Engineer: The target is the molybdopterin synthase sulfur carrier subunit from Actinomycetes.

Target sequence: MTIDVKLPAALASECGGARHLDVDAPPGATLADVLDQIAAAHPRLGRRLRDEAGKLRRYVNIYIGDDESRRLQGLDTPVDGKDIQILPSIAGG

Starting minibinder: SRIEEDADFLLRILELLKKHPGSRVRFEFLKTIDEELSAEEMEAYLEVVAVASSPDFSREKLLAVFRKHDVGGLVEAVRRFVRKHRKEVEELAQ

Predicted complex (target, then binder):
């Protein structure tokens, strides 16, 4: 199943100006799996999303459908074929 | 002053939305910020967020960001957002 990942305008330059990426998300795929595919295709974008320990950077907000990932299971959240939006930070809390 | 009023306004909105991470209006705010800000305005926004999130936050540090950047467009975008979503923002502030 292919899902759409929308990028914030500030990060689109890391993938040639593209605001949308298509990612293959088979059944059971997690947000981490999706971000792994993005990082493999666009290493600089990947480094903007997660730190060296593999944790989502504090200023990155990722929505799976209408729900912010940190309110779910974070990187372990199954994406369930839902589209993803990466949005600017509002300072976690 | 105008800079102080704008800084206090922006901080109040950010703090309100931080307290309501599951709210629809927070989701709409983030989409609006992404869609409406120029690259320069986004840079200013992200520096404001970084200062506001810092464990050593001070109002003077926030004002310094406002003096460093031309924040007029950022503040106006947030004021437009609040006017558009006034009812939802007021409900969160209760």
């Amino acid at each position: 199943m292919t899902i759409d990942v929308k990028l914030p305008a500030a990060l689109a330059s890391e993938c040639g100006g593209a605001r949308h990426l298509d990612v293959d998300a088979p059944p059971g795929a997690t947000l981490a799996d999706v971000l792994d595919q993005i990082a493999a295709a666009h290493p600089r974008l990947g480094r903007r999303l997660r730190d060296e320990a593999g944790k989502l950077r504090r200023y990155v907000n990722i929505y799976i459908g209408d729900d912010e990932s940190r309110r779910l299971q974070g990187l372990d959240t199954p994406v369930d074929g839902k589209d993803i939006q990466i949005l600017p930070s509002i300072a976690g809390g | 002053s105008r800079i102080e009023e704008d800084a206090d306004f922006l901080l109040r909105i950010l703090e309100l939305l931080k307290k309501h991470p599951g709210s629809r209006v927070r989701f709409e705010f983030l989409k609006t910020i992404d869609e409406e800000l120029s690259a320069e305005e986004m840079e200013a926004y992200l520096e404001v967020v970084a200062v506001a999130s810092s464990p050593d936050f001070s109002r003077e540090k926030l004002l310094a960001v406002f003096r460093k950047h031309d924040v007029g467009g950022l503040v106006e975008a947030v004021r437009r957002f609040v006017r558009k979503h006034r009812k939802e923002v007021e409900e969160l502030a209760q």

Analyst: Every structure and outcome here is computed, not measured.

Engineer: What does the first trial, L14Y+L30R, do to the binder?

Analyst: It comes out far behind in the prediction. Both original leucines touch target Ile90, and binder Leu30 also meets target Tyr63 and Leu87. Larger, more polar replacements may suit this hydrophobic patch poorly, but the variant cannot be placed reliably.

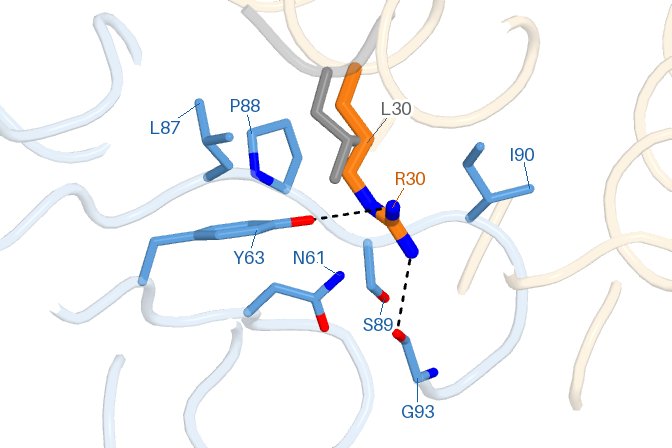
L30R near target Tyr63, Leu87 and Ile90, with the old side chain gray, the new one orange and target residues blue. These views use one predicted model apiece and draw its polar contacts as dashes; the text follows the consensus of the predictions, so the two can differ.

Engineer: What about Y45L+Q94D?

Analyst: The modelled interaction gets weaker. Binder Tyr45, on helix 3, hydrogen-bonds to the backbone of target Ser89; leucine lacks the hydroxyl and keeps no lasting contact. Binder position 94 engages nothing either way, so losing tyrosine is the likelier cause.

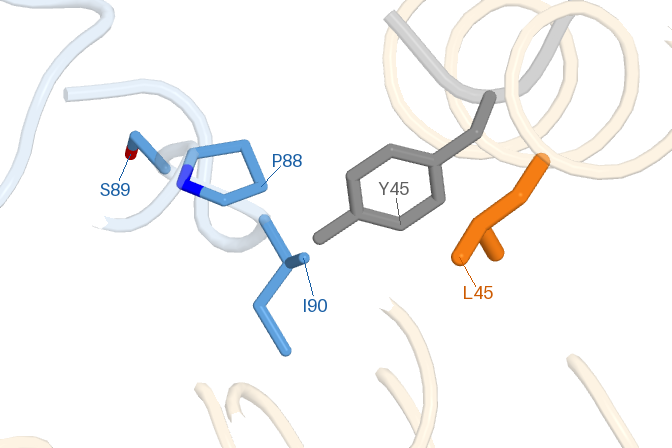
Y45L near target Pro88, Ser89 and Ile90.

Engineer: And R24E+I33V+E35S, along helix 2?

Analyst: That falls behind in the prediction. Reversing binder Arg24's charge removes its salt bridge to target Asp66, the shorter valine only grazes target Pro88, and serine gives up a faint contact with target Lys6. Any of these could contribute.

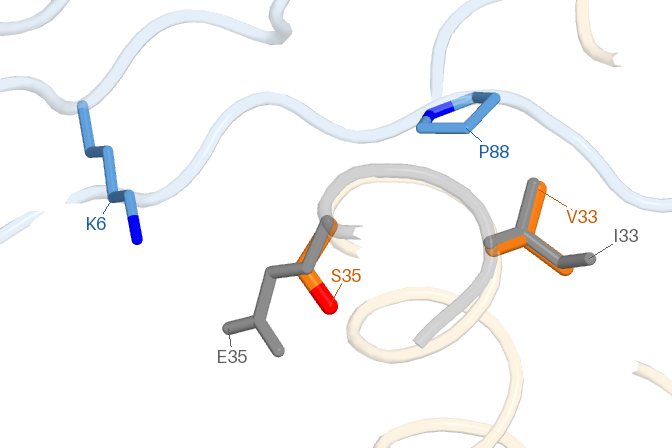
I33V+E35S near target Lys6 and Pro88.

Engineer: How does D34T+E35D+M42D fare?

Analyst: The modelled interaction gets much weaker. Binder Asp35 gains a salt bridge to target Lys6, but threonine loses the one to target Arg19. Binder Met42's packing against target Pro88 gives way to aspartate contacts with target Ala10, perhaps a poor exchange for hydrophobic cover.

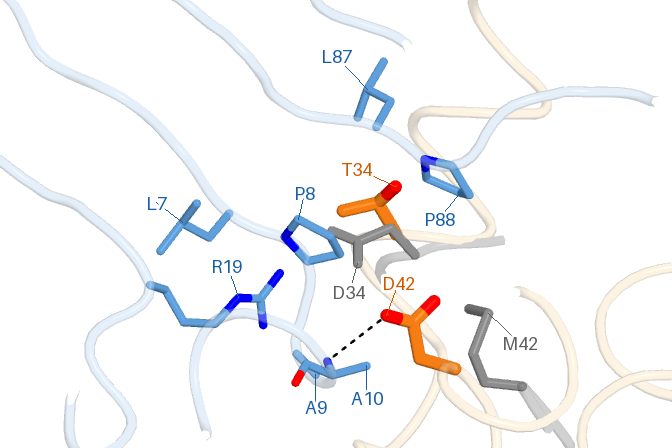
D34T+M42D near target Pro8, Ala10, Arg19 and Pro88.

Engineer: What happens with K18Y+P21Q+R24N?

Analyst: The prediction puts it far behind. The original residues contact target Ala91, Arg71 and Asp66, respectively. The variant has no dependable placement, so contacts cannot identify the damaging mutation.

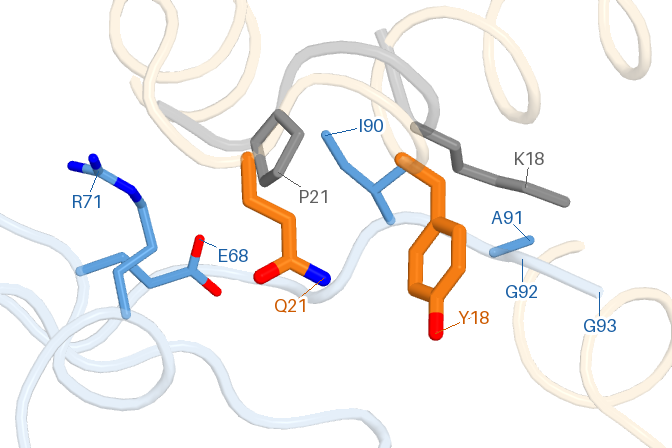
K18Y+P21Q near target Arg71 and Ala91.

Engineer: And F27L+L30Q, on helix 2?

Analyst: It comes out far ahead in the prediction and becomes the working design. Binder Gln30 keeps leucine's packing against target Tyr63, Leu87 and Ile90, while adding hydrogen bonds to target Asn61, Tyr63 and the Pro88 backbone. Binder Leu27 touches only target Tyr63, whereas phenylalanine also reaches target Asp66, Gln85 and Leu87. Glutamine's amide plausibly satisfies polar groups within this hydrophobic patch, though neither mutation is tested alone.

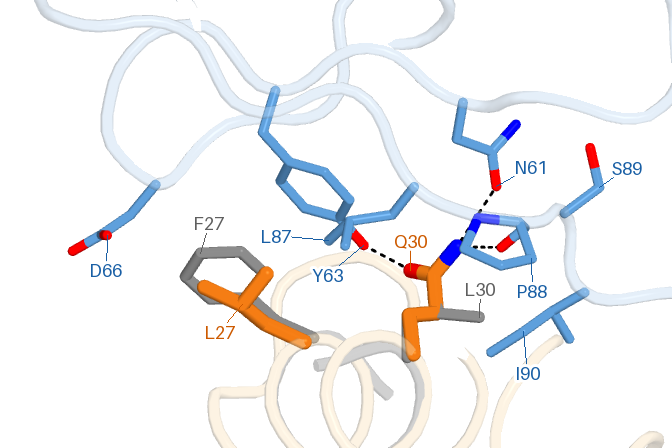
F27L+L30Q near target Asn61, Tyr63, Leu87 and Pro88.

Engineer: From there, what does E15I+L27M+Q30S do?

Analyst: It makes the modelled interaction much weaker. Binder position 15 stays out of contact, and methionine still touches target Tyr63. Serine keeps the bond to target Pro88's backbone but loses those to target Asn61 and Tyr63, suggesting it is too short.

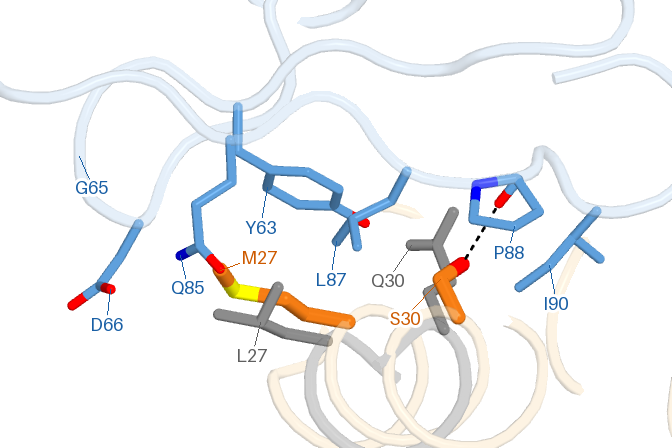
L27M+Q30S near target Tyr63, Leu87 and Pro88.

Engineer: What about E15R+P21A+A52E?

Analyst: It comes out about level in the prediction and is not kept. Alanine rests against target Arg71 as the binder's loop proline does. The new arginine makes no lasting contact, and glutamate loses only a brush with target Ala91.

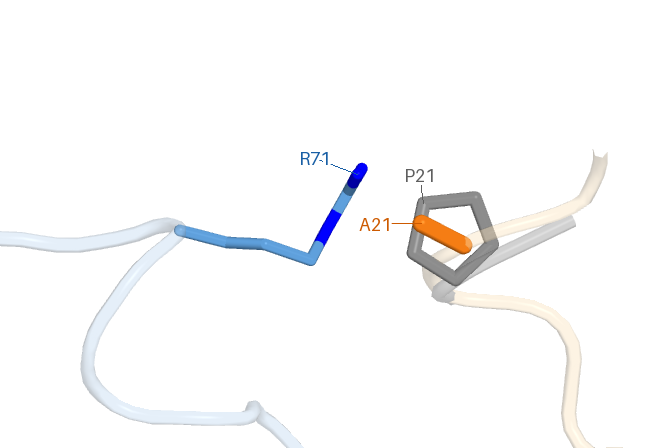
P21A near target Arg71.

Engineer: And L27F+D34E+V49A?

Analyst: This lands far behind in the prediction. Phenylalanine regains contacts, and glutamate preserves aspartate's. However, shrinking binder Val49 removes packing against target Ile90 and leaves target Ala91 scarcely touched, while binder Ile33 loses target Pro88. Reduced hydrophobic packing is a plausible cause.

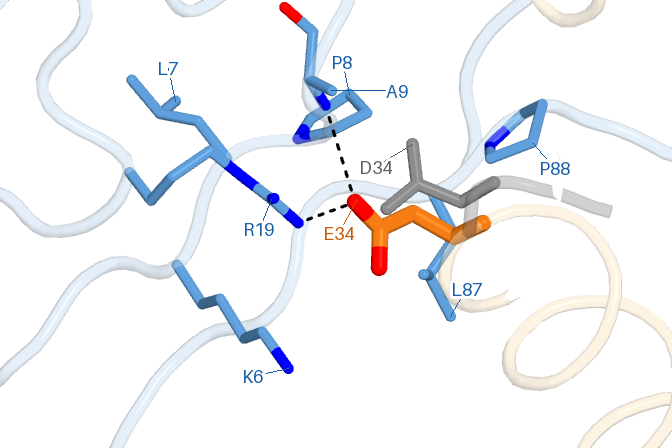
D34E near target Pro8, Ala9 and Arg19.

Engineer: How does L14S+K31N+S53E do?

Analyst: The modelled interaction becomes much weaker. Binder Ser14 and Glu53 replace glancing contacts with hydrogen bonds to the backbones of target Ala91 and Gly93, while binder position 31 stays marginal. These contacts do not explain the result.

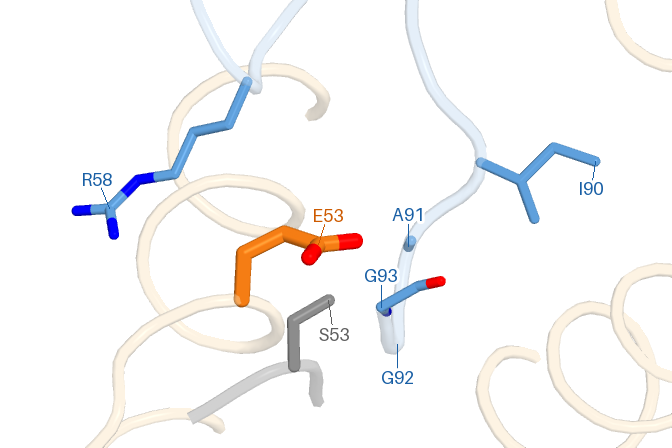
S53E near target Arg58, Ala91 and Gly93.

Engineer: What comes of L11N+Q30W+A52S?

Analyst: It trails far behind in the prediction, with no trustworthy arrangement. Bulky tryptophan probably cannot reproduce binder Gln30's hydrogen bonds. Binder Leu11 and Ala52 have little or no target contact, but replacing them might disturb the fold.

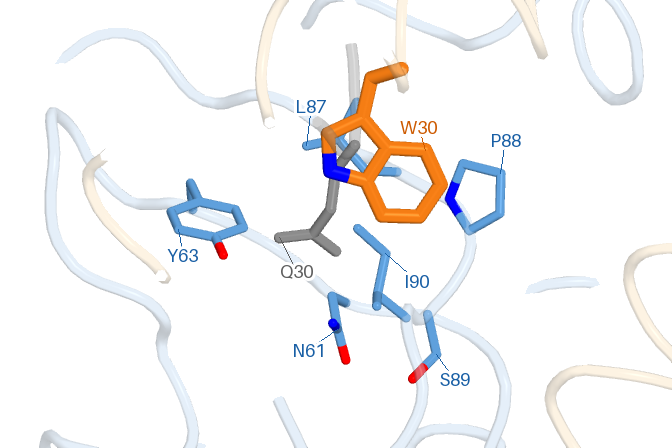
Q30W near target Asn61, Tyr63 and Pro88.

Engineer: And P21D+K31A?

Analyst: The modelled interaction weakens. Binder Asp21 keeps proline's contact with target Arg71 and adds a salt bridge, while alanine loses only a faint touch on target Gln85. The contacts leave this decline unexplained.

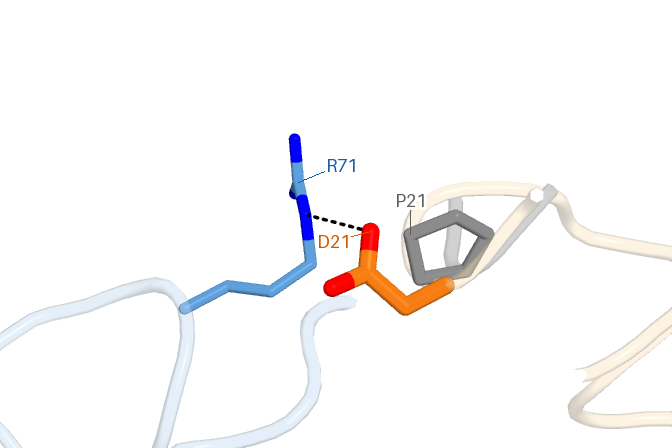
P21D near target Arg71.

Engineer: What about G22Q+R26W?

Analyst: It comes out far behind in the prediction, and its placement is uncertain. In the working design, binder Gly22 skims target Arg71 and binder Arg26 lies against target Ile90. The loop may need glycine's flexibility, or tryptophan may crowd the interface.

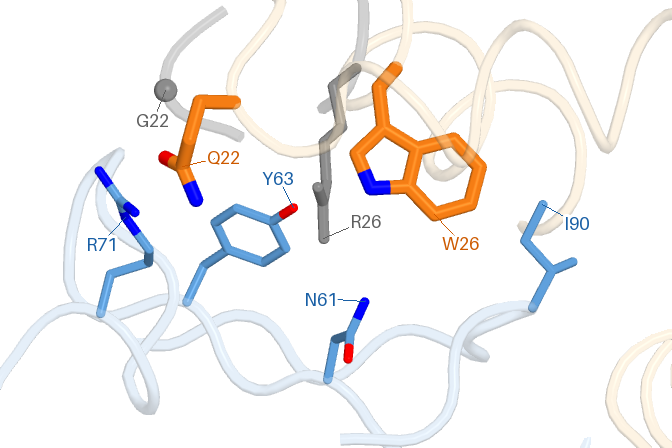
G22Q+R26W near target Tyr63, Arg71 and Ile90.

Engineer: How about L27Q+V49L?

Analyst: The modelled interaction gets far weaker, and no reliable complex emerges. Binder Leu27 normally meets target Tyr63, and binder Val49 meets target Ile90 and Ala91. Added polarity at the former or bulk at the latter could be responsible.

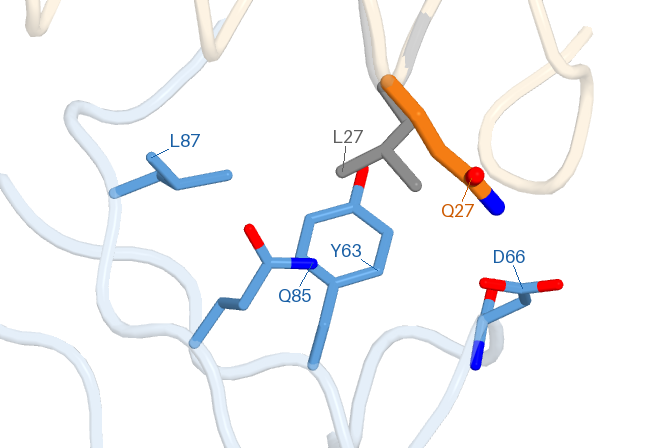
L27Q, overlaid on the earlier design's pose, near target Tyr63 and Leu87.

Engineer: And R26L+Q30T?

Analyst: The prediction leaves it far behind. Leucine preserves arginine's packing against target Ile90, but binder Thr30 retains only contact with target Leu87 and none of glutamine's hydrogen bonds. As with serine, polarity without reach seems insufficient.

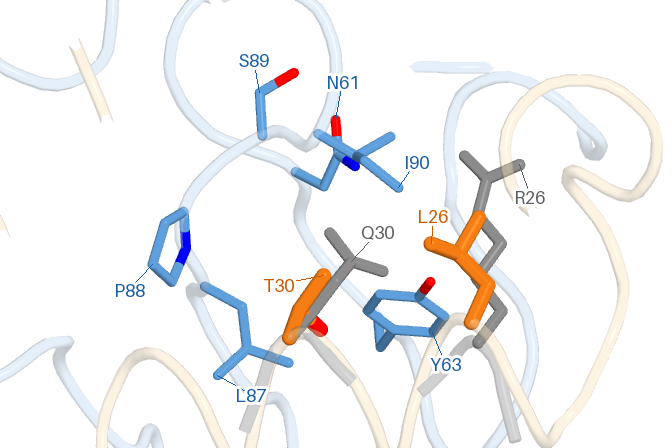
R26L+Q30T near target Asn61, Tyr63, Leu87 and Ile90.

Engineer: What does D34A+E35D+L46H do?

Analyst: It comes out ahead in the prediction and becomes the working design. Binder Ala34 gives up the salt bridge to target Arg19 but still touches target Pro8 and bonds backbone to backbone with target Ala9. Binder Asp35, replacing a scarcely engaged glutamate, pairs with target Lys6 and Arg19. On helix 3, binder His46 settles against target Tyr59 and Pro88, where leucine only grazes the tyrosine, and binder Glu43 gains a salt bridge to target Arg48. E35D also appears in a losing trial, so credit belongs to the combination.

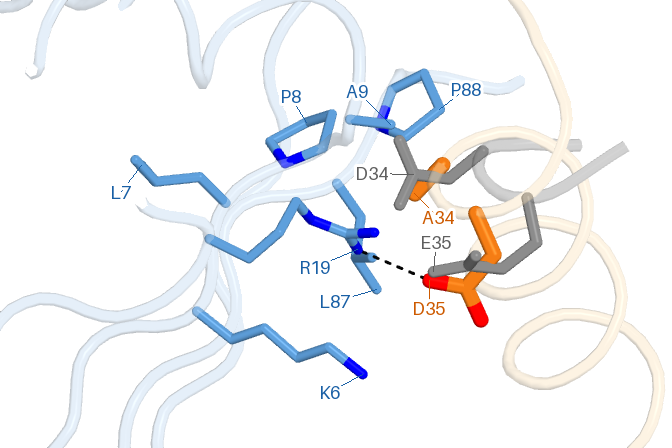
D34A+E35D near target Lys6, Pro8, Ala9 and Arg19.

Engineer: And R26Q+M42D+A64K?

Analyst: The modelled interaction gets weaker. Glutamine still touches target Ile90, and binder position 64 remains out of contact. Binder Asp42 keeps target Ala10 but loses methionine's packing against target Pro88, and salt bridges to target Lys6 and Arg48 disappear. Aspartate again seems a poor substitute there.

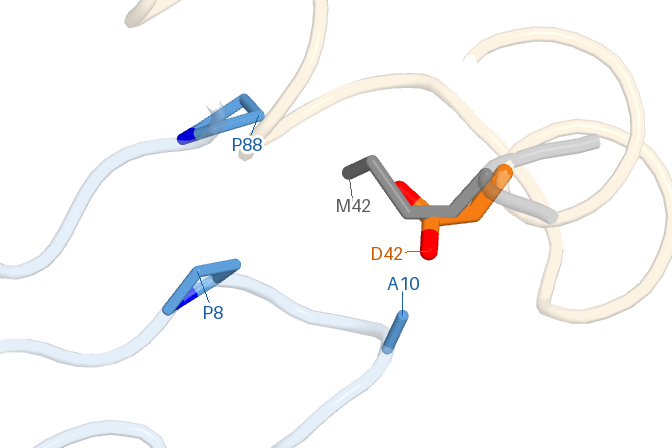
M42D near target Pro8, Ala10 and Pro88.

Engineer: Which design is best overall?

Analyst: The one carrying F27L+L30Q+D34A+E35D+L46H, which is far ahead of the start in the prediction and has a confidently modelled interface.

Final sequence: SRIEEDADFLLRILELLKKHPGSRVRLEFQKTIADELSAEEMEAYHEVVAVASSPDFSREKLLAVFRKHDVGGLVEAVRRFVRKHRKEVEELAQ

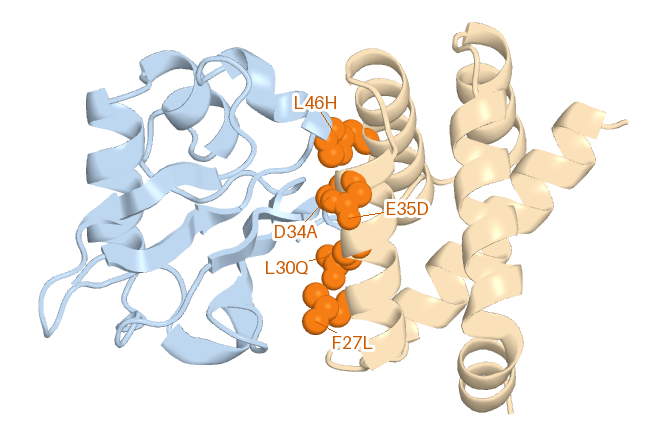
The final complex, with the target pale blue, the binder pale orange and side chains changed from the start as orange spheres.

Engineer: What does this target want from a binder?

Analyst: The predictions favor glutamine at binder position 30, long enough to pack while hydrogen-bonding to target Asn61, Tyr63 and the Pro88 backbone. Around it, they favor hydrophobic cover: binder Leu27 on target Tyr63, binder Ile33 and Met42 on target Pro88, and binder Leu17, Phe29 and Val49 on target Ile90. They also favor binder Tyr45 bonding to target Ser89's backbone, and binder Ala34, Asp35 and His46 together, which place a small residue by target Pro8, an acid by target Lys6 and Arg19, and a ring against target Tyr59.

They disfavor designs with short, bulky aromatic or positively charged side chains at binder position 30, aspartate at 42, or replacements for binder Tyr45 or Val49. Extra polar contacts at the edges do not guarantee a predicted gain. Since every trial combines mutations, these preferences for individual positions remain inferences.